# Nanobody substitutions against a HIT domain-containing protein

The surface covered by this nanobody lies on a HIT domain-containing protein from Alphaproteobacteria, where several β-strands meet the end of a helix and neighbouring loops. It mixes aliphatic side chains, tyrosines and prolines with acidic and basic residues. Every structure and binding effect described here is computed rather than measured.

Target sequence: MLYDPNNVFAKILRKELPCKKVYEDDYVLSFYTLEPKAPVHVLVIPKVEAVSFHEFCAGNDPEYIGNFFKSVRKTVDMLDLPNGYRIVANTGKDSGQTVFHFHVHIIGGKILGDEMPE

Starting nanobody sequence: QGQLVESGGGLVQPGGSLRLSCADAGSDDDVLFMGWYRQAPGKERELVARIFFFDVTDYADFVKGRFTISRDNAKSTLYLQMNSLKPEDTAMYYCAKKVIISDNSAETYWGQGTRVTVSA

A model of the two together, with the target as the first chain:
């Protein structure tokens, strides 16, 4: 799958669409999802073009990948989740990915139950 | 800048109700969340309830449906409706807001607190 620069997250990065920002640095933009599944549901997107986790890891060096995930941690710090949280990345149709710009979900603020797909 | 001012505390019998209010006289800054915290004598301050963007709420387990957090944006006021109060709810209750200061930092602002006492 080729990266489509007209996806909604690409438009948010270019400020063509608004978002409710939580955190931003050189690596990420983090913002509240419009369709929360929990009291805290935040999306973290890299500022590079990647369709999903696979392309993000294949197309960037280890230091950049590491800094991206350090920025995910910094996003969590903004949200004060001392009782824990879940981090999720969905890849492709079987996982339900619908926006093909790599993103990580931070989900918390309640007991989340099992993440197993039974 | 501006102050959070709590009110509505007092003495109440077990099973009673109180409604706490928090006036936000301050900033129009980017607020990540607002919340109520409490501190009993000899204990650490603990979360009671928080409200996030889109009015999504987060409650401590001990609340068990007894308290409801809400916000009136037109009045810049945060509320905590407290029902079925128990002696263990006795504490100083603080309003707080966490505000984005820059792209990558935030600060928490606290009110002075309002006392809640639950006793026969």
């Amino acid at each position: 799958m080729l990266y489509d620069p007209n996806n909604v997250f690409a438009k948010i990065l270019r400020k063509e669409l608004p978002c409710k920002k939580v955190y931003e640095d050189d690596y990420v933009l983090s913002f509240y999802t419009l369709e929360p599944k929990a009291p805290v549901h935040v999306l973290v997107i890299p500022k590079v073009e990647a369709v999903s986790f696979h392309e993000f890891c294949a197309g960037n060096d280890p230091e950049y990948i590491g800094n991206f995930f350090k920025s995910v941690r910094k996003t969590v710090d903004m949200l004060d989740l001392p009782n824990g949280y879940r981090i999720v990345a969905n890849t492709g149709k079987d996982s339900g990915q619908t926006v093909f710009h790599f993103h990580v979900h931070i989900i918390g603020g309640k007991i989340l139950g099992d993440e197993m797909p039974e | 800048q501006g102050q959070l001012v709590e009110s509505g505390g007092g003495l109440v019998q077990p099973g009673g109700s109180l409604r706490l209010s928090c006036a936000d006289a301050g900033s129009d800054d980017d607020v990540l969340f607002m919340g109520w915290y409490r501190q009993a004598p000899g204990k650490e301050r603990e979360l009671v309830a928080r409200i996030f963007f889109f009015d999504v709420t987060d409650y401590a387990d001990f609340v068990k449906g007894r308290f409801t957090i809400s916000r009136d944006n037109a009045k810049s006021t945060l509320y905590l409706q407290m029902n079925s109060l128990k002696p263990e709810d006795t504490a100083m209750y603080y309003c707080a807001k966490k505000v984005i200061i820059s792209d990558n930092s935030a600060e928490t602002y606290w009110g002075q607190g309002t006392r809640v006492t639950v006793s026969a």

Residues are numbered sequentially along each chain, without an antibody numbering scheme. In this ranked series of variants, each round makes one substitution in the binder and compares it with the working design, meaning the best design so far. The first working design is the starting nanobody, which cannot be placed reliably on the target.

## Round 1: Leu32→Ile

For the Leu32→Ile variant, predicted affinity falls relative to the working design. This CDR1 substitution keeps the size and hydrophobicity of the side chain but moves its branch point next to the backbone. Neither design has a dependable pose, so contacts cannot explain the loss. Leucine stays.

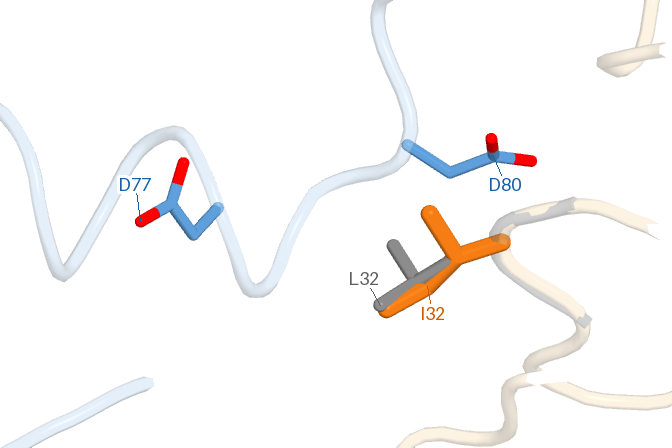
Leu32→Ile near target Asp77 and Asp80, with the old binder laid onto the new pose, the old side chain gray, the new one orange and target residues blue. These views use one predicted model apiece and draw its polar contacts as dashes; the description keeps to bonds found in a majority of the models.

## Round 2: Leu32→Val

Consider Leu32→Val: the binder's computed affinity is lowered. Valine is shorter than leucine and, like isoleucine, branches at the β-carbon. The two results suggest that β-branching suits this position poorly, although the binder's placement remains too uncertain to say why. The substitution is dropped.

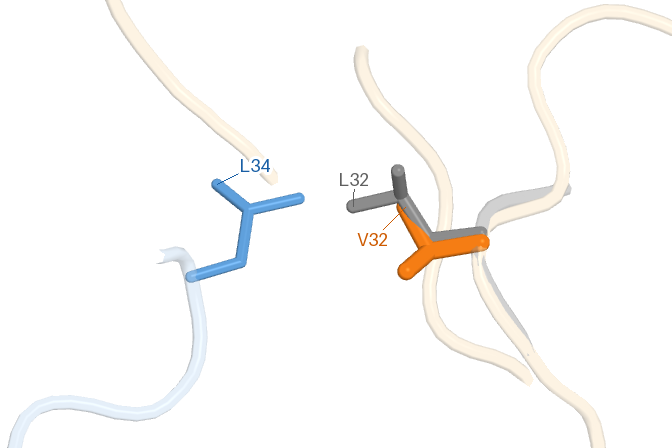
Leu32→Val near target Leu34, with the old binder laid onto the new pose.

## Round 3: Ala106→Arg

It would seem that Ala106→Arg leaves predicted affinity lower. A methyl group in CDR3 gives way to a long, positively charged side chain. Either bulk or charge could be responsible, and there is no trustworthy model of the complex to separate them. Alanine is kept.

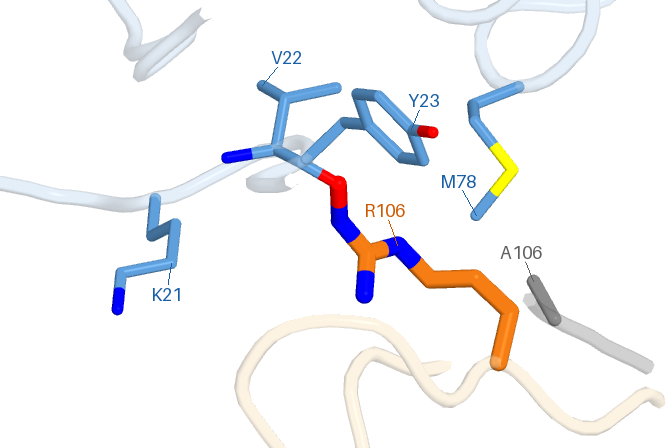
Ala106→Arg beside target Lys21, Val22, Tyr23 and Met78.

## Round 4: Phe33→Arg

With Phe33→Arg, modelled affinity falls. CDR1 exchanges an aromatic ring for a flexible, charged group that is costly to bury. A need for nonpolar surface here is plausible, but neither design settles into a clear position on the target. The working design is unchanged.

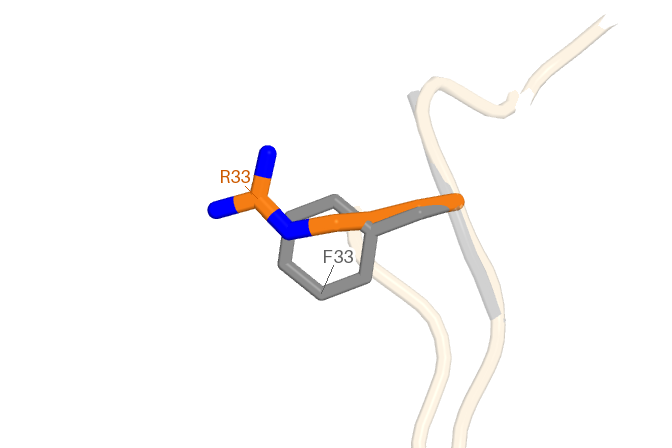
Phe33→Arg, with the old binder laid onto the new pose and no target residue close enough to draw.

## Round 5: Lys98→Tyr

Take Lys98→Tyr, in CDR3: expected affinity is lowered relative to the working design. The substitution removes a positive charge and adds a rigid ring at the same time. With the binding geometry unresolved, this round alone cannot show which matters. Lysine stays.

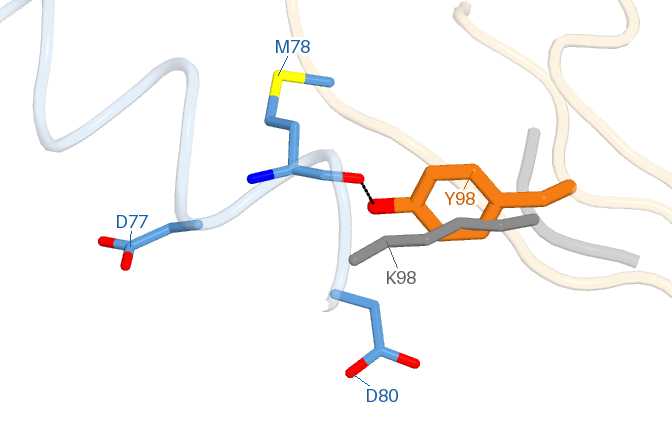
Lys98→Tyr beside target Asp77, Met78 and Asp80.

## Round 6: Lys98→Asn

Lys98→Asn appears to leave computed affinity lower, and it is not carried forward. Asparagine is small, polar and neutral, so excess bulk cannot explain both losses at this position. The missing charge is a likelier common cause, though there are still no reliable contacts to check.

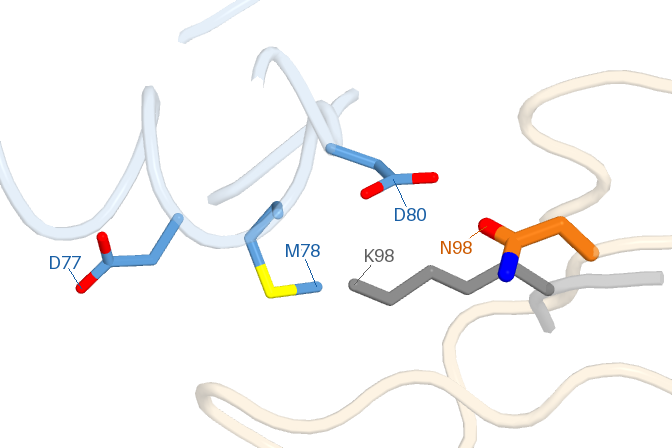
Lys98→Asn beside target Asp77, Met78 and Asp80.

## Round 7: Lys98→Arg

For the Lys98→Arg variant, predicted affinity stays about level. Arginine preserves a positive charge at the end of a long side chain, which supports the inference that this feature is what the position needs. The pose is still uncertain, and with no gain the working design keeps lysine.

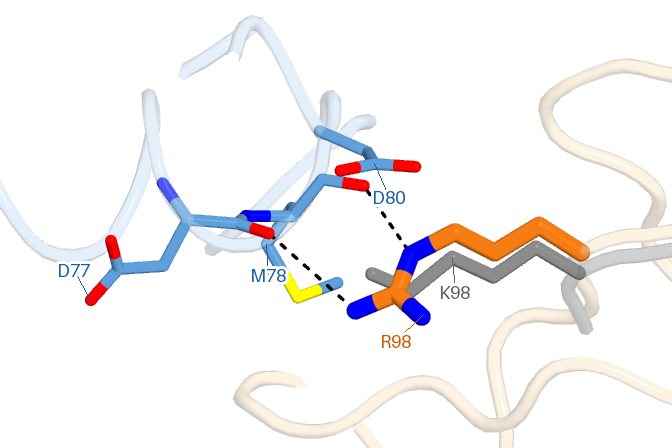
Lys98→Arg beside target Asp77, Met78 and Asp80.

## Round 8: Val56→Leu

Consider Val56→Leu, in CDR2: predicted affinity is raised, and this variant becomes the working design. The binder can now be placed with confidence, its Leu56 resting against target Pro36 and Pro39. Proline rings offer nonpolar surface, and leucine probably reaches them better than the shorter valine does. That is an inference, since the valine design gives no dependable contacts for comparison.

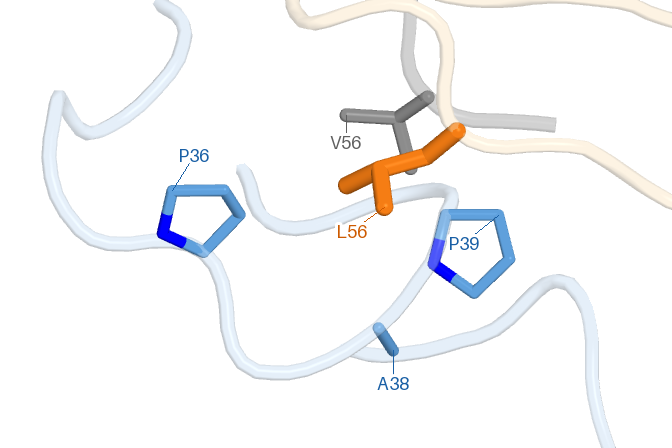
Val56→Leu beside target Pro36, Ala38 and Pro39.

## Round 9: Phe33→Leu

It would seem that Phe33→Leu leaves modelled affinity much lower. In the working design, binder Phe33 lies against target Leu79 and Asp80, whereas the leucine variant has no well-defined pose. Leucine is also hydrophobic, so this result and the arginine one together suggest that the broad, flat ring matters. Phenylalanine is retained.

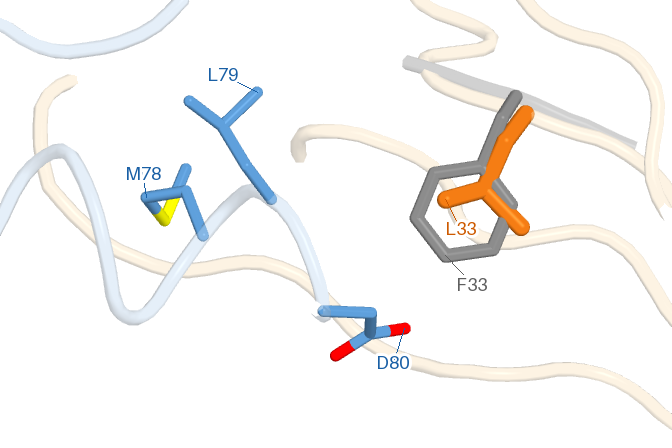
Phe33→Leu beside target Met78, Leu79 and Asp80.

## Round 10: Arg50→Trp

For the Arg50→Trp variant, computed affinity falls sharply. Binder Arg50, in CDR2, hydrogen-bonds to the backbone of target Leu79 and Asp80 and also lies against Asp80. Tryptophan has a single side-chain donor fixed in a bulky ring and probably cannot reproduce that arrangement. The variant cannot be positioned reliably, and arginine stays.

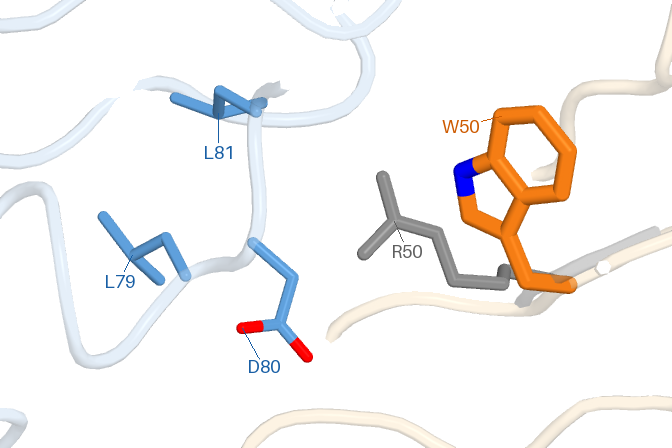
Arg50→Trp near target Leu79, Asp80 and Leu81, with the variant laid onto the earlier design's pose.

## Round 11: Arg50→Lys

Take Arg50→Lys: expected affinity is greatly lowered, and the substitution is dropped. The pose that includes arginine's bonds to target Leu79 and Asp80 gives way to an uncertain one. Since lysine keeps the positive charge, charge alone seems insufficient. Arginine's planar guanidinium group can span neighbouring backbone carbonyls more readily than lysine's amine.

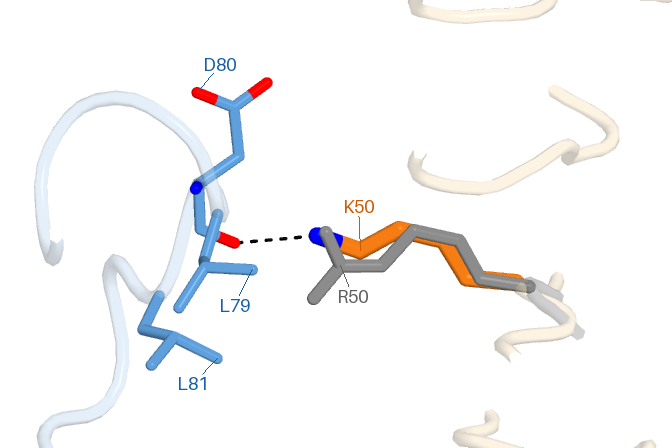
Arg50→Lys beside target Leu79, Asp80 and Leu81.

## Round 12: Leu32→Tyr

Leu32→Tyr appears to leave predicted affinity far lower. Binder Leu32 nestles against target Val22 and Met78 and makes a backbone hydrogen bond with target Tyr32. The variant has no convincing placement. A larger ring with a polar tip may fit this nonpolar patch poorly, and the working design keeps leucine.

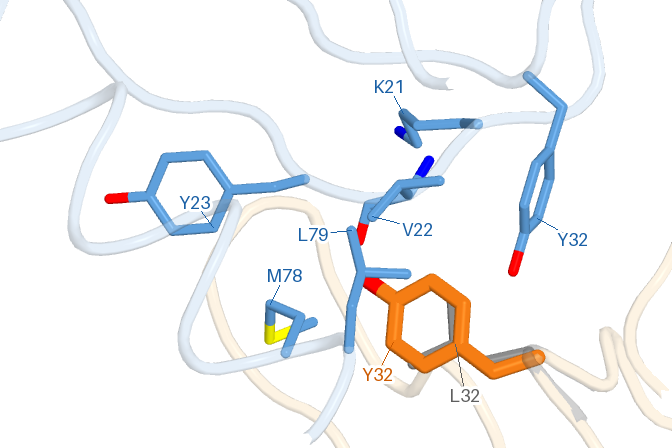
Leu32→Tyr near target Val22, Tyr32, Met78 and Leu79, with the variant laid onto the earlier design's pose.

## Round 13: Arg50→Tyr

With Arg50→Tyr, modelled affinity drops steeply. Arginine's hold on the backbone of target Leu79 and Asp80 has no identifiable replacement, because the variant's pose is unresolved. Tyrosine, tryptophan and lysine can all donate a hydrogen bond, so the spacing and direction of arginine's donors probably matter. Arginine remains.

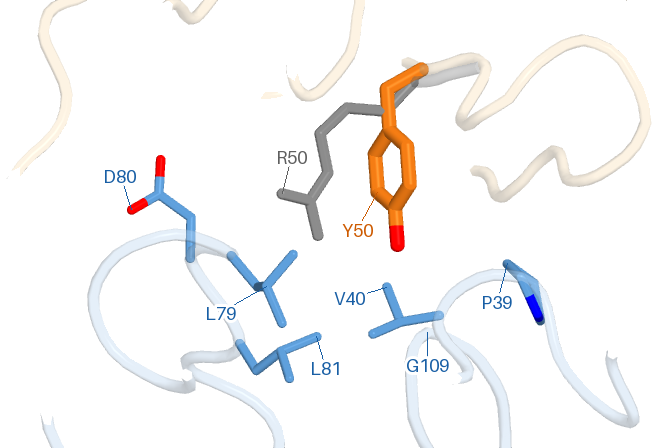
Arg50→Tyr near target Pro39, Val40, Leu79 and Asp80, with the variant laid onto the earlier design's pose.

## Round 14: Leu32→Phe

Consider Leu32→Phe: computed affinity is lowered by a wide margin. Leucine's fit against target Val22 and Met78 again gives way to an unreliable pose. Phenylalanine lacks tyrosine's hydroxyl, so polarity cannot explain both results. Together with isoleucine and valine, they point to a requirement for leucine's particular shape, and leucine is kept.

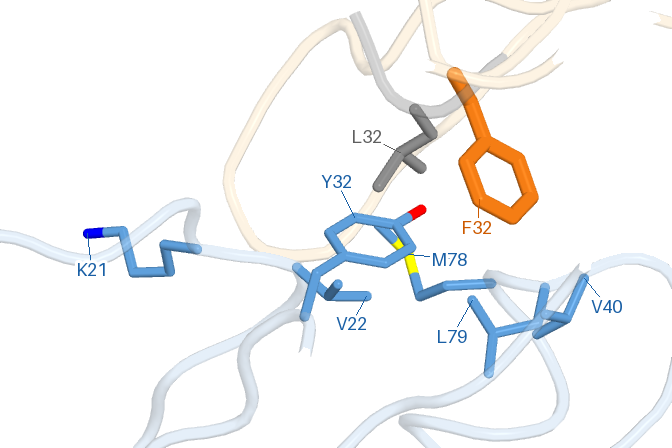
Leu32→Phe beside target Lys21, Val22, Tyr32, Val40, Met78 and Leu79.

## Round 15: Phe54→Leu

It would seem that Phe54→Leu, in CDR2, leaves predicted affinity much higher. Binder Phe54 contacts target Leu34 and Pro36, while Leu54 keeps only the contact with Pro36. However, binder Phe53 now meets target Leu34, and binder Val31 gains a backbone hydrogen bond with target Lys20. The smaller side chain may let CDR1 and CDR2 settle more closely, which shows why a substitution is best judged across the whole interface. Leu54 joins Leu56 in the working design.

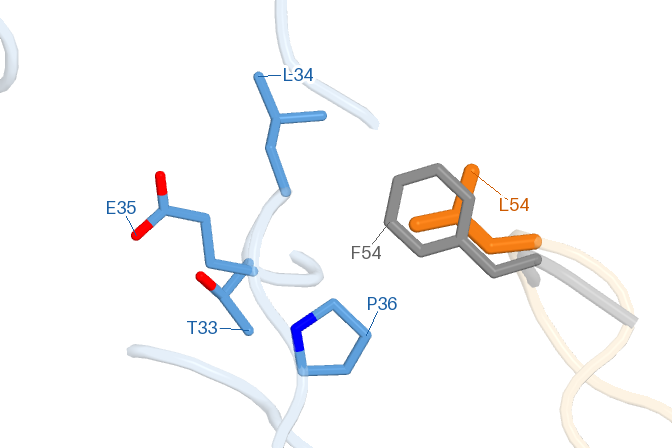
Phe54→Leu beside target Thr33, Leu34, Glu35 and Pro36.

## Round 16: Ser105→Phe

For the Ser105→Phe variant, expected affinity stays roughly level. This CDR3 serine only grazes target Met78, and the much larger phenylalanine does no more. The position seems to lie at the rim of the interface, where extra hydrophobic surface finds little to cover. The working design keeps serine.

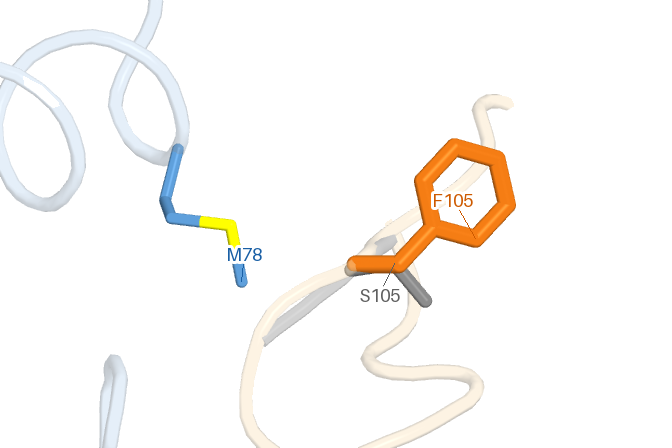
Ser105→Phe beside target Met78.

## Round 17: Asp58→Ser

Take Asp58→Ser, in CDR2: modelled affinity is raised, and the substitution is carried forward. Binder Asp58 rests against target Gly109. Serine keeps that contact, adds a hydrogen bond to the backbone of Gly109 and also touches target Pro39. A small, neutral hydroxyl group probably suits this close approach better than a carboxylate, which is harder to strip of water.

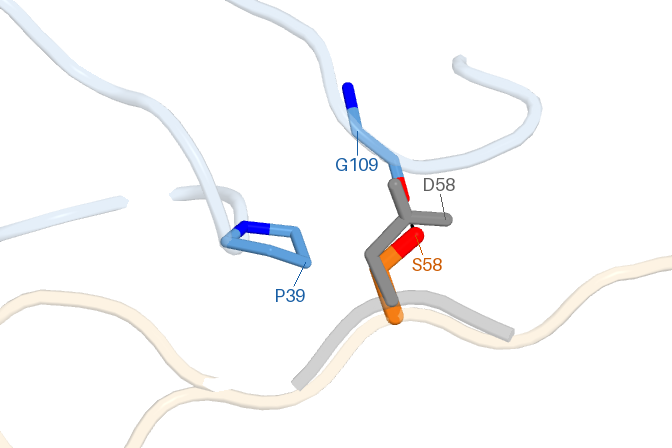
Asp58→Ser beside target Pro39 and Gly109.

## Round 18: Arg50→Lys

Arg50→Lys, now made in a binder carrying Leu54 and Ser58, appears to leave predicted affinity lower. The loss is smaller than in round 11, and this time the contacts can be read. Lysine keeps a hydrogen bond to the backbone of target Asp80, but loses the bond to target Leu79 and the packing against Asp80. Binder Ser58 also loses touch with target Pro39. This fits the idea that arginine bridges a stretch of backbone that lysine cannot, and arginine stays.

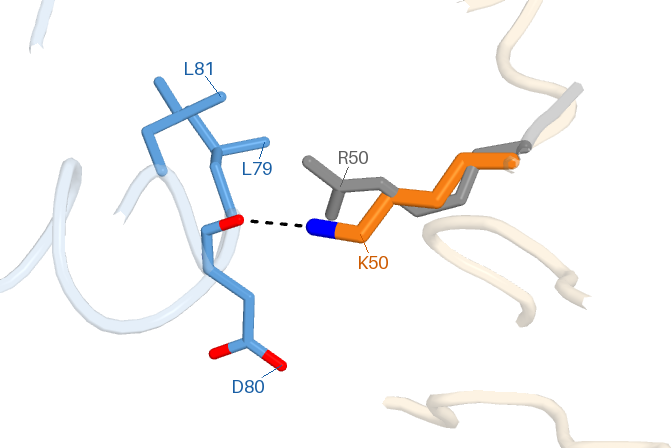
Arg50→Lys beside target Leu79, Asp80 and Leu81.

## The final design

The best design overall comes from round 17 and carries Phe54→Leu, Val56→Leu and Asp58→Ser, all in CDR2. Its predicted affinity is far higher than that of the starting nanobody, and its interface is modelled with confidence.

Final nanobody sequence: QGQLVESGGGLVQPGGSLRLSCADAGSDDDVLFMGWYRQAPGKERELVARIFFLDLTSYADFVKGRFTISRDNAKSTLYLQMNSLKPEDTAMYYCAKKVIISDNSAETYWGQGTRVTVSA

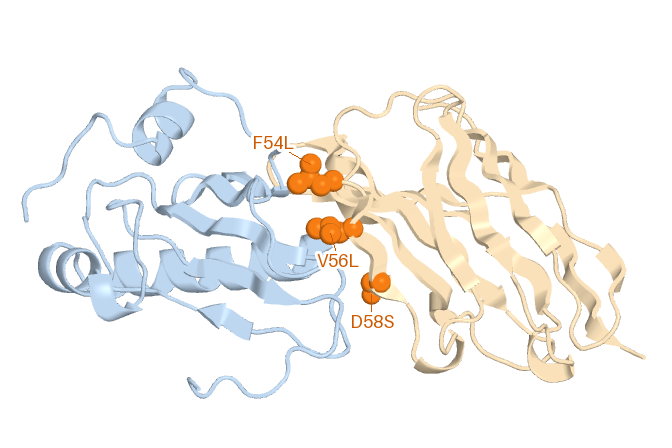
The whole final complex, with the target pale blue, the binder pale orange and the side chains that differ from the start as orange spheres.

## What this target wants from a binder

Around target Asp77 to Asp80, the predictions favor basic side chains that reach the backbone. Binder position 50 does best with arginine, ahead of lysine, tyrosine and tryptophan. Binder Lys98 hydrogen-bonds to the backbone of target Asp77 and Met78 and forms a salt bridge with target Asp80. That may explain why, in the starting design, arginine is tolerated there while tyrosine and asparagine fare worse.

On the nonpolar surfaces, the predictions favor specific shapes: leucine at binder position 32 against target Val22 and Met78, and phenylalanine at 33 against target Leu79. Along the target's loop containing Pro36 and Pro39, they favor leucine at binder positions 54 and 56, with a small, neutral hydrogen-bonding residue such as serine at 58 facing target Gly109.

Binder Phe52, Phe53, Ile100 and Asn104 add packing, and binder Asp103 pairs with target Lys21 while lying near the like-charged target Glu24, but no substitution tests these positions.

The predictions argue against β-branched or aromatic residues at binder position 32, removing the ring at 33, and arginine at 106, where alanine sits against target Met78. Added bulk at binder position 105 brings no predicted benefit.